Shaping a nanobody against a Spirochaetota MPN domain

The surface covered by this nanobody, on an MPN domain-containing protein from Spirochaetota, had two adjoining parts. One was a helix displaying a histidine, a phenylalanine and arginines. The other was a largely hydrophobic pocket built from strands and loops, with an aspartate at its edge.

Target sequence: MTEYNNKTIFLPQQIYDKIREAAERELPDEACGYLAGQDDTITDIIPMTNCDHSPEHFSFDPHEQFAAARAARKNGQELIAVYHSHPASPAKMSDEDIKLAADKNIIYIIYSVSENRLGAFKIGDQSVIMEINIIIR

Starting nanobody: QVQLVETGGGLVQAGGSLRLSCATSGFTSRNNIMGWYRQAPGKERELVASIFDDGRTEYADSVKGRFTISRDNAKNTISLEMNSLKPDDTAVYYCNIEILMFSVRENWGQGTQVTVSS

The two are predicted to dock like this:
Amino acid sequence: MTEYNNKTIFLPQQIYDKIREAAERELPDEACGYLAGQDDTITDIIPMTNCDHSPEHFSFDPHEQFAAARAARKNGQELIAVYHSHPASPAKMSDEDIKLAADKNIIYIIYSVSENRLGAFKIGDQSVIMEINIIIR
Amino acid sequence: QVQLVETGGGLVQAGGSLRLSCATSGFTSRNNIMGWYRQAPGKERELVASIFDDGRTEYADSVKGRFTISRDNAKNTISLEMNSLKPDDTAVYYCNIEILMFSVRENWGQGTQVTVSS
């Protein structure tokens, strides 16, 4: 069950454009990466290698994850969100995404190429999916 | 709750050897990176060595060939064998674990002093 949350995150238009560009460039595979910033405001994008090389799922190399976290800390930022693209499916967390998303401390941002739209989600208690309000500006 | 307990610090003559150990507990994730950092007076904390759960290692250039990190996943411990010690190795050494979910979380020990006399 998807529930709304009153939390809002802010995504700069230029970073949204970079997500879209990456999603198109990586077709037919899912693009993925991190979004860094402070509090509720995203200020940077860290593209990551999709180790699955798949149009339907993604995974990160743990070494790239560690490097991304260290880079963000060095810049005084934190990793706010993980993003990935859906080449042909909606901007929603799939059942597989939900099963694999155990981390309650990060926001999941999904860009759908087919819908040309973006959704943001967080995992709550007992794996309840919470839709997050996202403002592109 | 994650706990990290360092042992093995002390005073040693230059050219000597020392072995640090870190016992870890309070986590269930297998995807993690353990490591040693050090902080000398007036300097920033720096990475010395890290080791992934698959055994892959990284070392600071200043310690390559002299220090060896190892881990025992069954006992949840890591060790740092330090050979050919130099006065510049004098620092507080901290054990660290980063638990790799999507949000990467650091956990630190209290630190153990290593002093290398000339």

None of these nanobodies was made or assayed, and all structures and outcomes are predictions. Residues are numbered sequentially along each chain, not by an antibody scheme.

At the outset, the binder's CDR1 and CDR2 met the target helix at H63, F66 and R70. CDR3 ran along the same helix and reached the pocket around target F60, V82, Y108 and D103.

The first mutant carried M101T in CDR3, where methionine had rested against target A102 and D103 and hydrogen-bonded through its backbone to Q65. It ranked far better and became the parent sequence. Threonine kept the backbone bond and added a hydrogen bond to D103, so a short hydroxyl side chain probably suited this acidic edge better than a long nonpolar one.

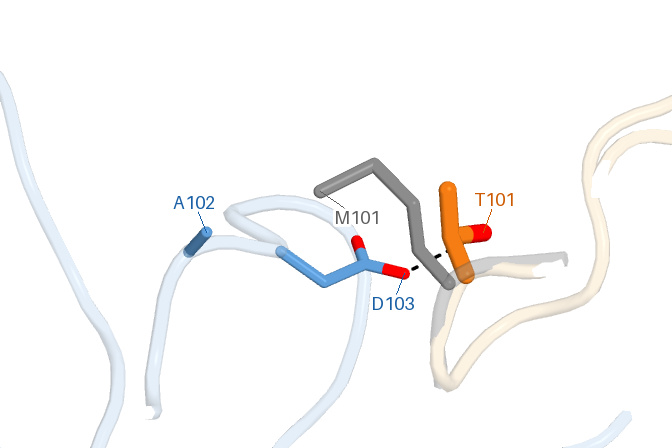
M101T beside target A102 and D103, with the old side chain in gray, the new one in orange and target residues in blue. Dashes in these pictures mark polar contacts in a single prediction; only those that persist from model to model count as bonds in the text.

L100W, V104T and E106D were then combined in CDR3. The leucine had touched target P62, Q65 and F66, the valine had lain against Q65, F66 and A69, and the glutamate had formed a salt bridge with R73. This mutant ranked far worse and could not be placed reliably on the target. Tryptophan may have crowded the helix, but no single mutation could be blamed.

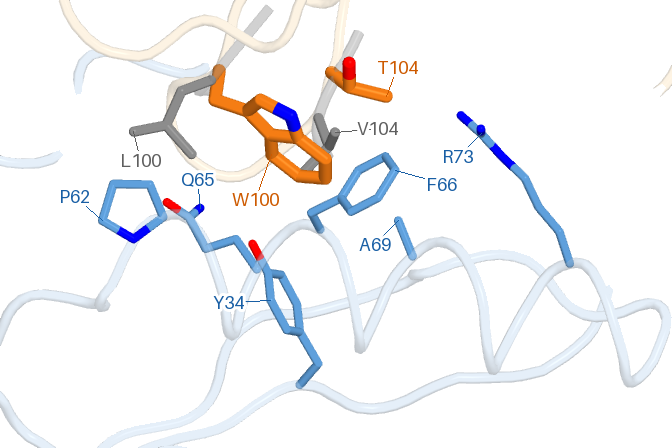
L100W and V104T with target Y34, P62, Q65, F66, A69 and R73.

In CDR1, I33T replaced an isoleucine that leaned on target F66. The ranking was essentially unchanged, and the parent sequence stayed. Threonine still reached F66, and CDR2 gained contacts with H63 and F66, suggesting that a smaller branched side chain was enough here.

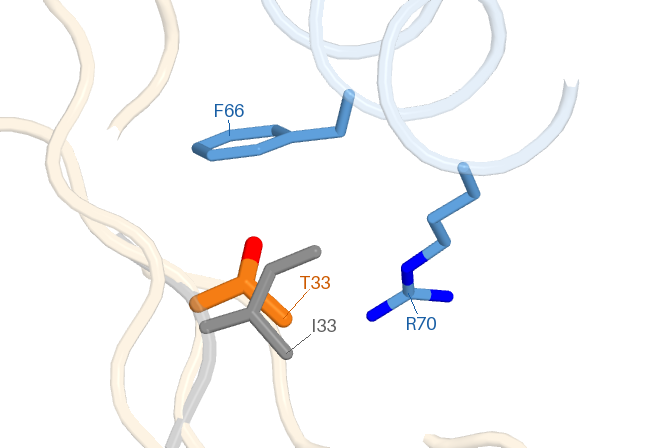
I33T near target F66 and R70.

E106R reversed the charge of the CDR3 glutamate paired with target R73. The mutant ranked better and was carried forward. Arginine still lay against R73, now with like charges close together. Elsewhere, binder F52 gained contact with target F66, while some contacts disappeared, including a salt bridge from binder E98 to target R70. These changes did not readily explain the improvement.

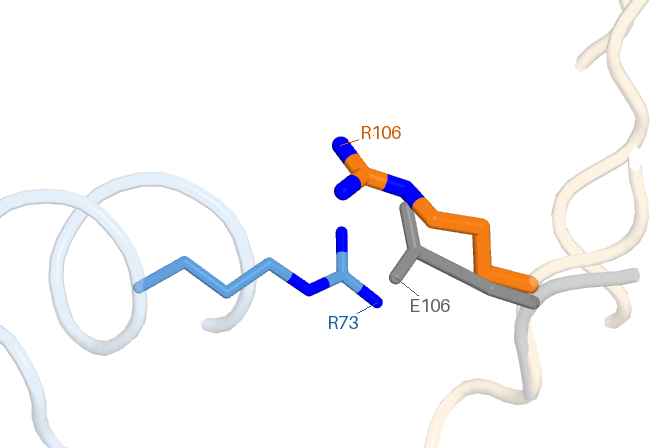
E106R next to target R73.

S103T added a methyl group to a CDR3 serine that touched target N105 and hydrogen-bonded to target D103 through both backbone and side chain. It ranked far worse than the parent sequence. Threonine preserved those interactions and also reached target I106, but the backbone bond from binder T101 to target Q65 was lost. The extra branch may have nudged the loop out of position.

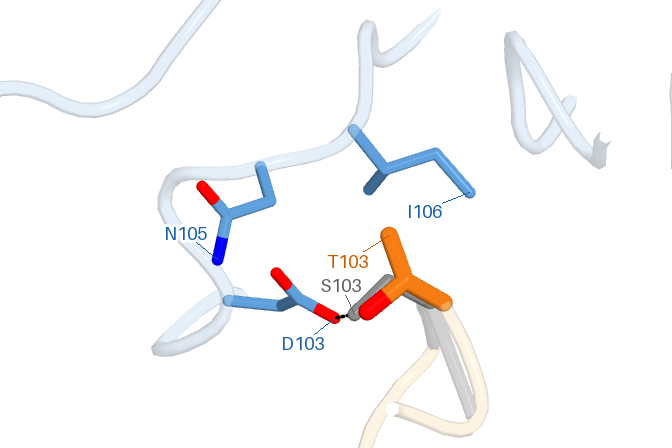
S103T with target D103, N105 and I106.

F102W enlarged the CDR3 residue in the pocket. Phenylalanine had sat among target F58, F60, V82, I106 and Y108, with its backbone bonded to Y34 and D103. Mutant and parent sequence ranked about level, so phenylalanine remained. Tryptophan kept these contacts and added a hydrogen bond to the backbone of target L100. The pocket apparently had room for a larger ring without rewarding it.

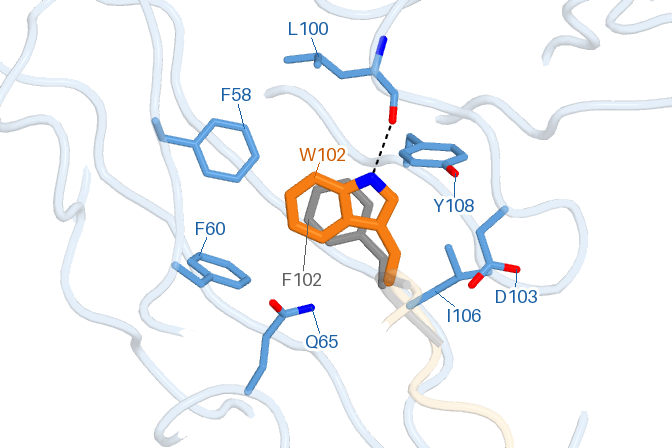
F102W among target F58, F60, Q65, L100, D103, I106 and Y108.

T101D put a carboxylate in place of the binder threonine that hydrogen-bonded to target D103. This ranked worse. The backbone bond to target Q65 survived, but the bond to D103 gave way to a close approach of negative charges, which probably repelled each other.

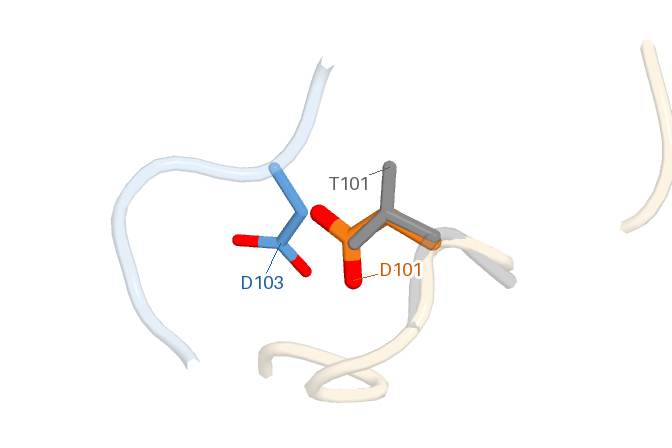
T101D facing target D103.

With E98F, an aromatic ring replaced the CDR3 glutamate that lay against target F66 and formed a salt bridge with R73. The result ranked far worse, and no dependable binding arrangement emerged. Loss of the charge pair, added bulk beside F66, or both could have been responsible.

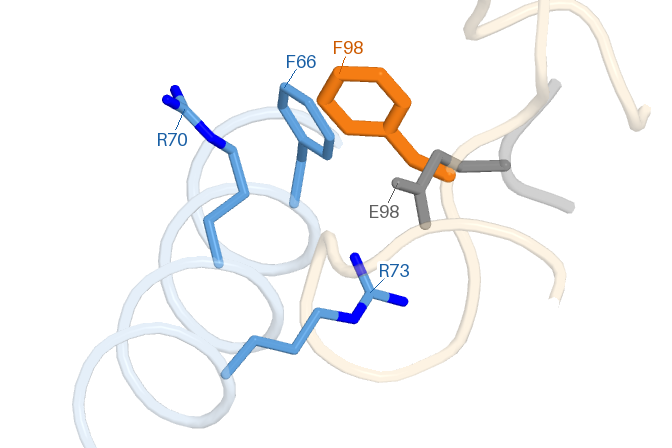
E98F laid onto the pose of the parent sequence, with target F66, R70 and R73.

F102H offered the pocket a smaller, more polar ring than the phenylalanine nestled among its hydrophobic residues. It ranked about the same, and the parent sequence was retained. Histidine lost target F58 and I106 but kept F60, V82 and the backbone bonds, and it hydrogen-bonded to Y108. The polar interaction may have offset the reduced packing.

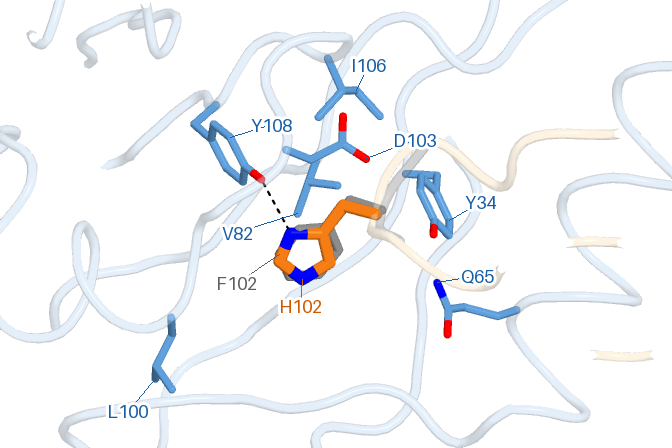
F102H among target Y34, Q65, V82, L100, D103, I106 and Y108.

The next mutant joined F52V in CDR2 with F102M and V104I in CDR3. Binder F52 had covered target H63 and F66, F102 had filled the pocket, and V104 had touched target Q65 and A69. Together the mutations ranked worse. Valine at 52 made no lasting contact, methionine lost target F58 and Y108, and isoleucine kept its predecessor's contacts. Removing either aromatic ring could have contributed, though the effects were not separable.

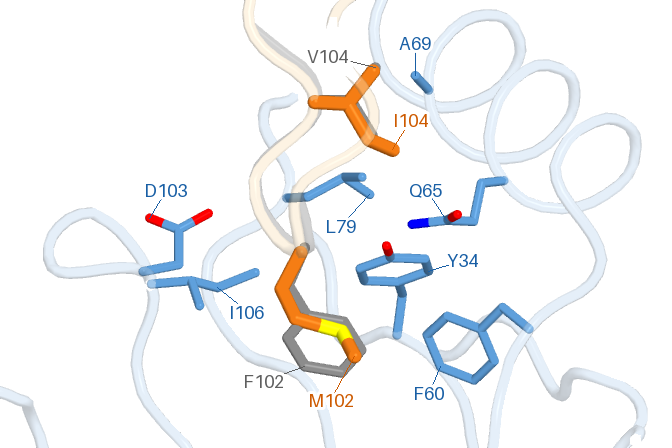
F102M and V104I with target Y34, F60, Q65, A69, L79, D103 and I106.

S50P changed a CDR2 serine that only grazed target F66. It ranked better, and proline entered the parent sequence. Its ring settled against F66, and binder framework residue L47 came into contact with target F66 and R70. A more complete nonpolar cover for the phenylalanine was the likely benefit.

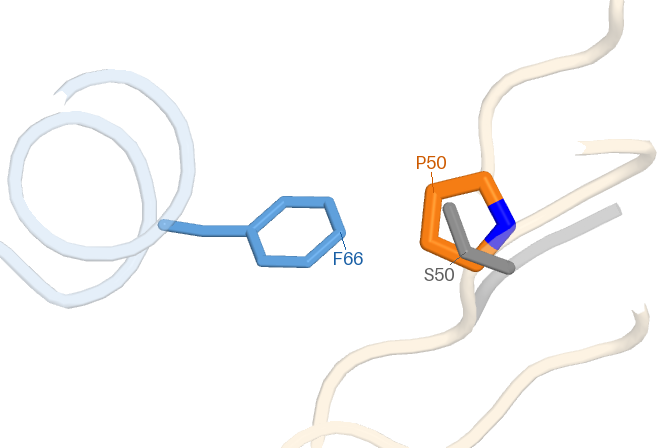
S50P beside target F66.

I33V, D54N and F102H came as a set, one in each CDR. The isoleucine had touched target F66, the aspartate had no consistent partner, and the phenylalanine had occupied the pocket. The combination ranked better, and all three were kept. Valine still met F66, asparagine made no stable contact, and histidine again hydrogen-bonded to target Y108. Since F102H alone had been neutral in an earlier background, the source of the gain remained unclear.

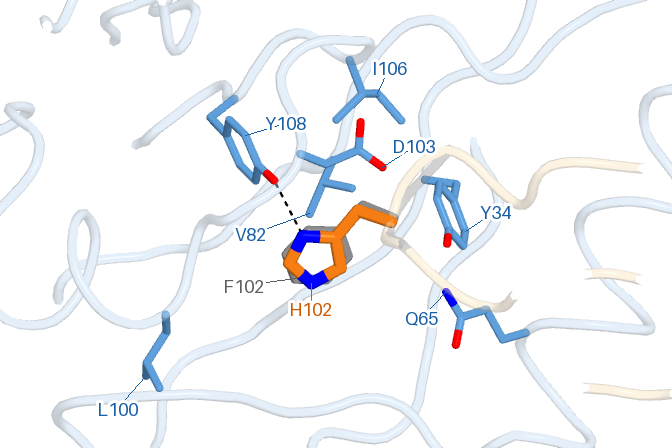
F102H in the combined mutant, with target Y34, V82, D103, I106 and Y108.

L100F placed a ring where the binder's leucine had rested on target P62 and Q65. The mutant ranked far worse. Phenylalanine touched Q65 and F66 instead, and binder H102 lost its packing against target F60 and V82. Extra bulk on the helix seemed to have disturbed the seating of the loop in the pocket.

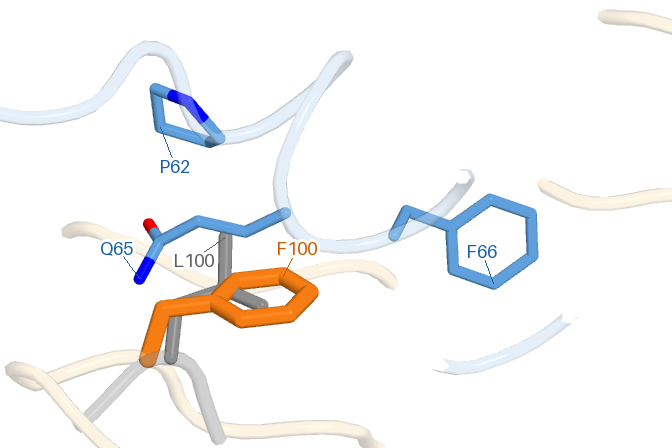
L100F against target P62, Q65 and F66.

S103T was tried in the updated parent sequence, where serine still bonded to target D103 and touched N105. Here it ranked worse. The hydrogen bonds persisted, but the N105 contact went. Setbacks in both backgrounds suggested that this position accommodated a branched side chain poorly, even with the hydroxyl preserved.

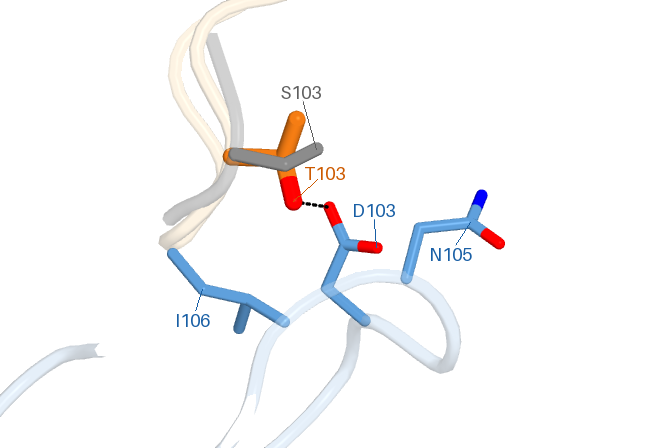
S103T alongside target D103, N105 and I106.

F52L exchanged the CDR2 ring, which by now spanned target P62, H63 and F66, for an aliphatic side chain. That ranked far worse. Leucine only brushed P62 and H63, the nanobody shifted on the target, and binder E58 lost its hydrogen bond to H63. The broad ring had probably helped to seat CDR2 on the helix.

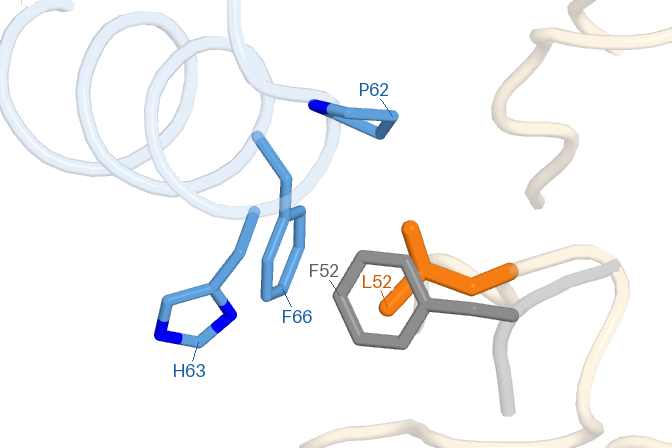
F52L near target P62, H63 and F66.

F52I substituted a beta-branched residue for the same ring over target P62, H63 and F66. It too ranked far worse, and its placement was too uncertain for contacts to be read. Hydrophobicity alone appeared insufficient without the reach and flat face of phenylalanine.

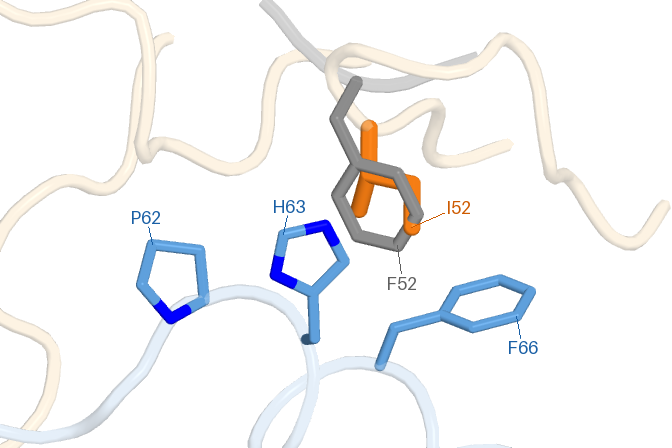
F52I with target P62, H63 and F66.

L100V shortened the binder leucine lying on target P62 and Q65. Against the parent sequence it ranked far worse. Valine touched the same residues, but binder F52 lost target P62 and binder E58 lost its bond to H63. The shorter side chain may have altered how the neighboring CDR2 met the helix.

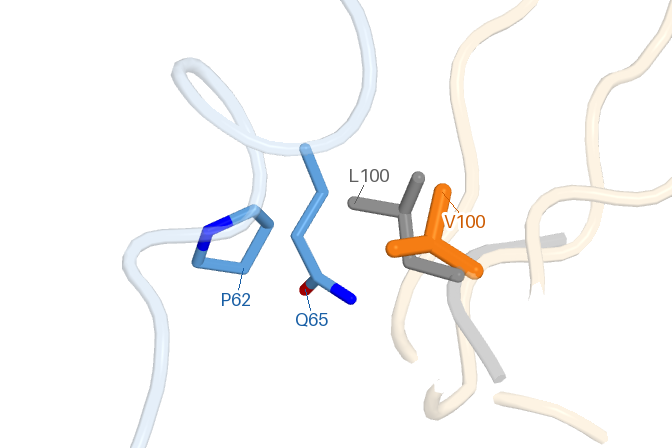
L100V beside target P62 and Q65.

L100H introduced a polar ring at that same leucine's contact with target P62 and Q65. This mutant also ranked far worse. Histidine kept both contacts, reached F66 and hydrogen-bonded to the backbone of P62, but binder V104 lost its backbone bond to target R73. The local gains plausibly came at the expense of fit farther along CDR3.

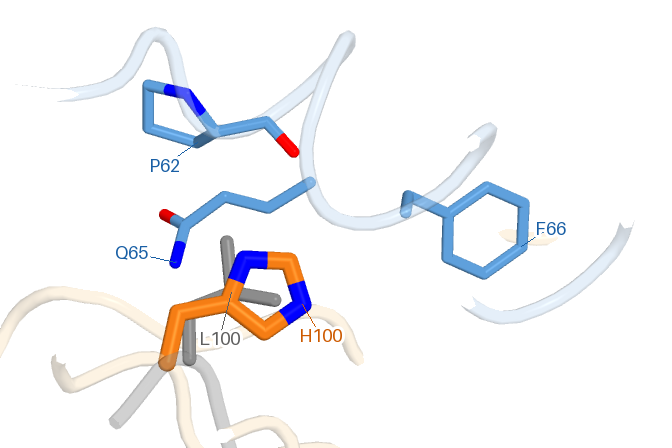
L100H with target P62, Q65 and F66.

The best design overall carried I33V, S50P, D54N, M101T, F102H and E106R. It ranked far better than the starting nanobody, and its interface was predicted with confidence.

Final sequence: QVQLVETGGGLVQAGGSLRLSCATSGFTSRNNVMGWYRQAPGKERELVAPIFDNGRTEYADSVKGRFTISRDNAKNTISLEMNSLKPDDTAVYYCNIEILTHSVRRNWGQGTQVTVSS

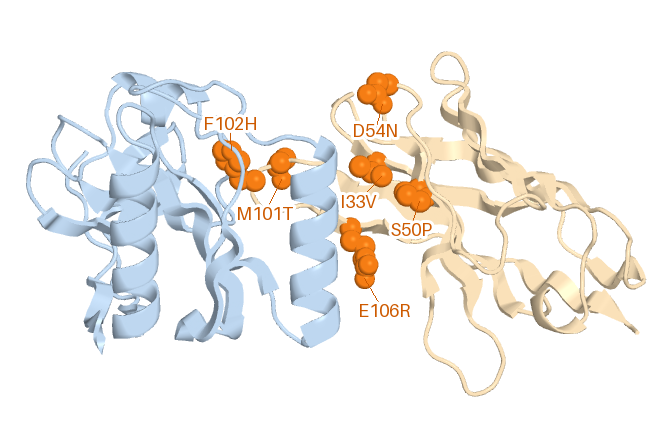
The whole final complex, with the target in pale blue, the binder in pale orange and side chains that differ from the start as orange spheres.

Along the target helix, the predictions favored a closely fitted nonpolar surface. Binder V33, L47, P50 and F52 gathered around target F66, with F52 extending to P62 and H63, while binder L100 and V104 lay along Q65 and its neighbors. Position 52 preferred phenylalanine to aliphatic residues, and position 100 preferred leucine to larger, smaller or more polar ones. Glutamate at 98, paired with target R73, was favored over a ring. Charge complementarity was no general rule, however, since arginine at binder 106 outranked glutamate beside the same R73.

At the pocket, the predictions favored small hydroxyl residues, binder T101 and S103, hydrogen-bonded to target D103 on either side of an aromatic residue at 102. Phenylalanine, tryptophan and histidine served about equally there. The changes to avoid were a negative charge at binder 101, branching at binder 103, and mutations that added a local contact while costing CDR3 its backbone hydrogen bonds to the helix.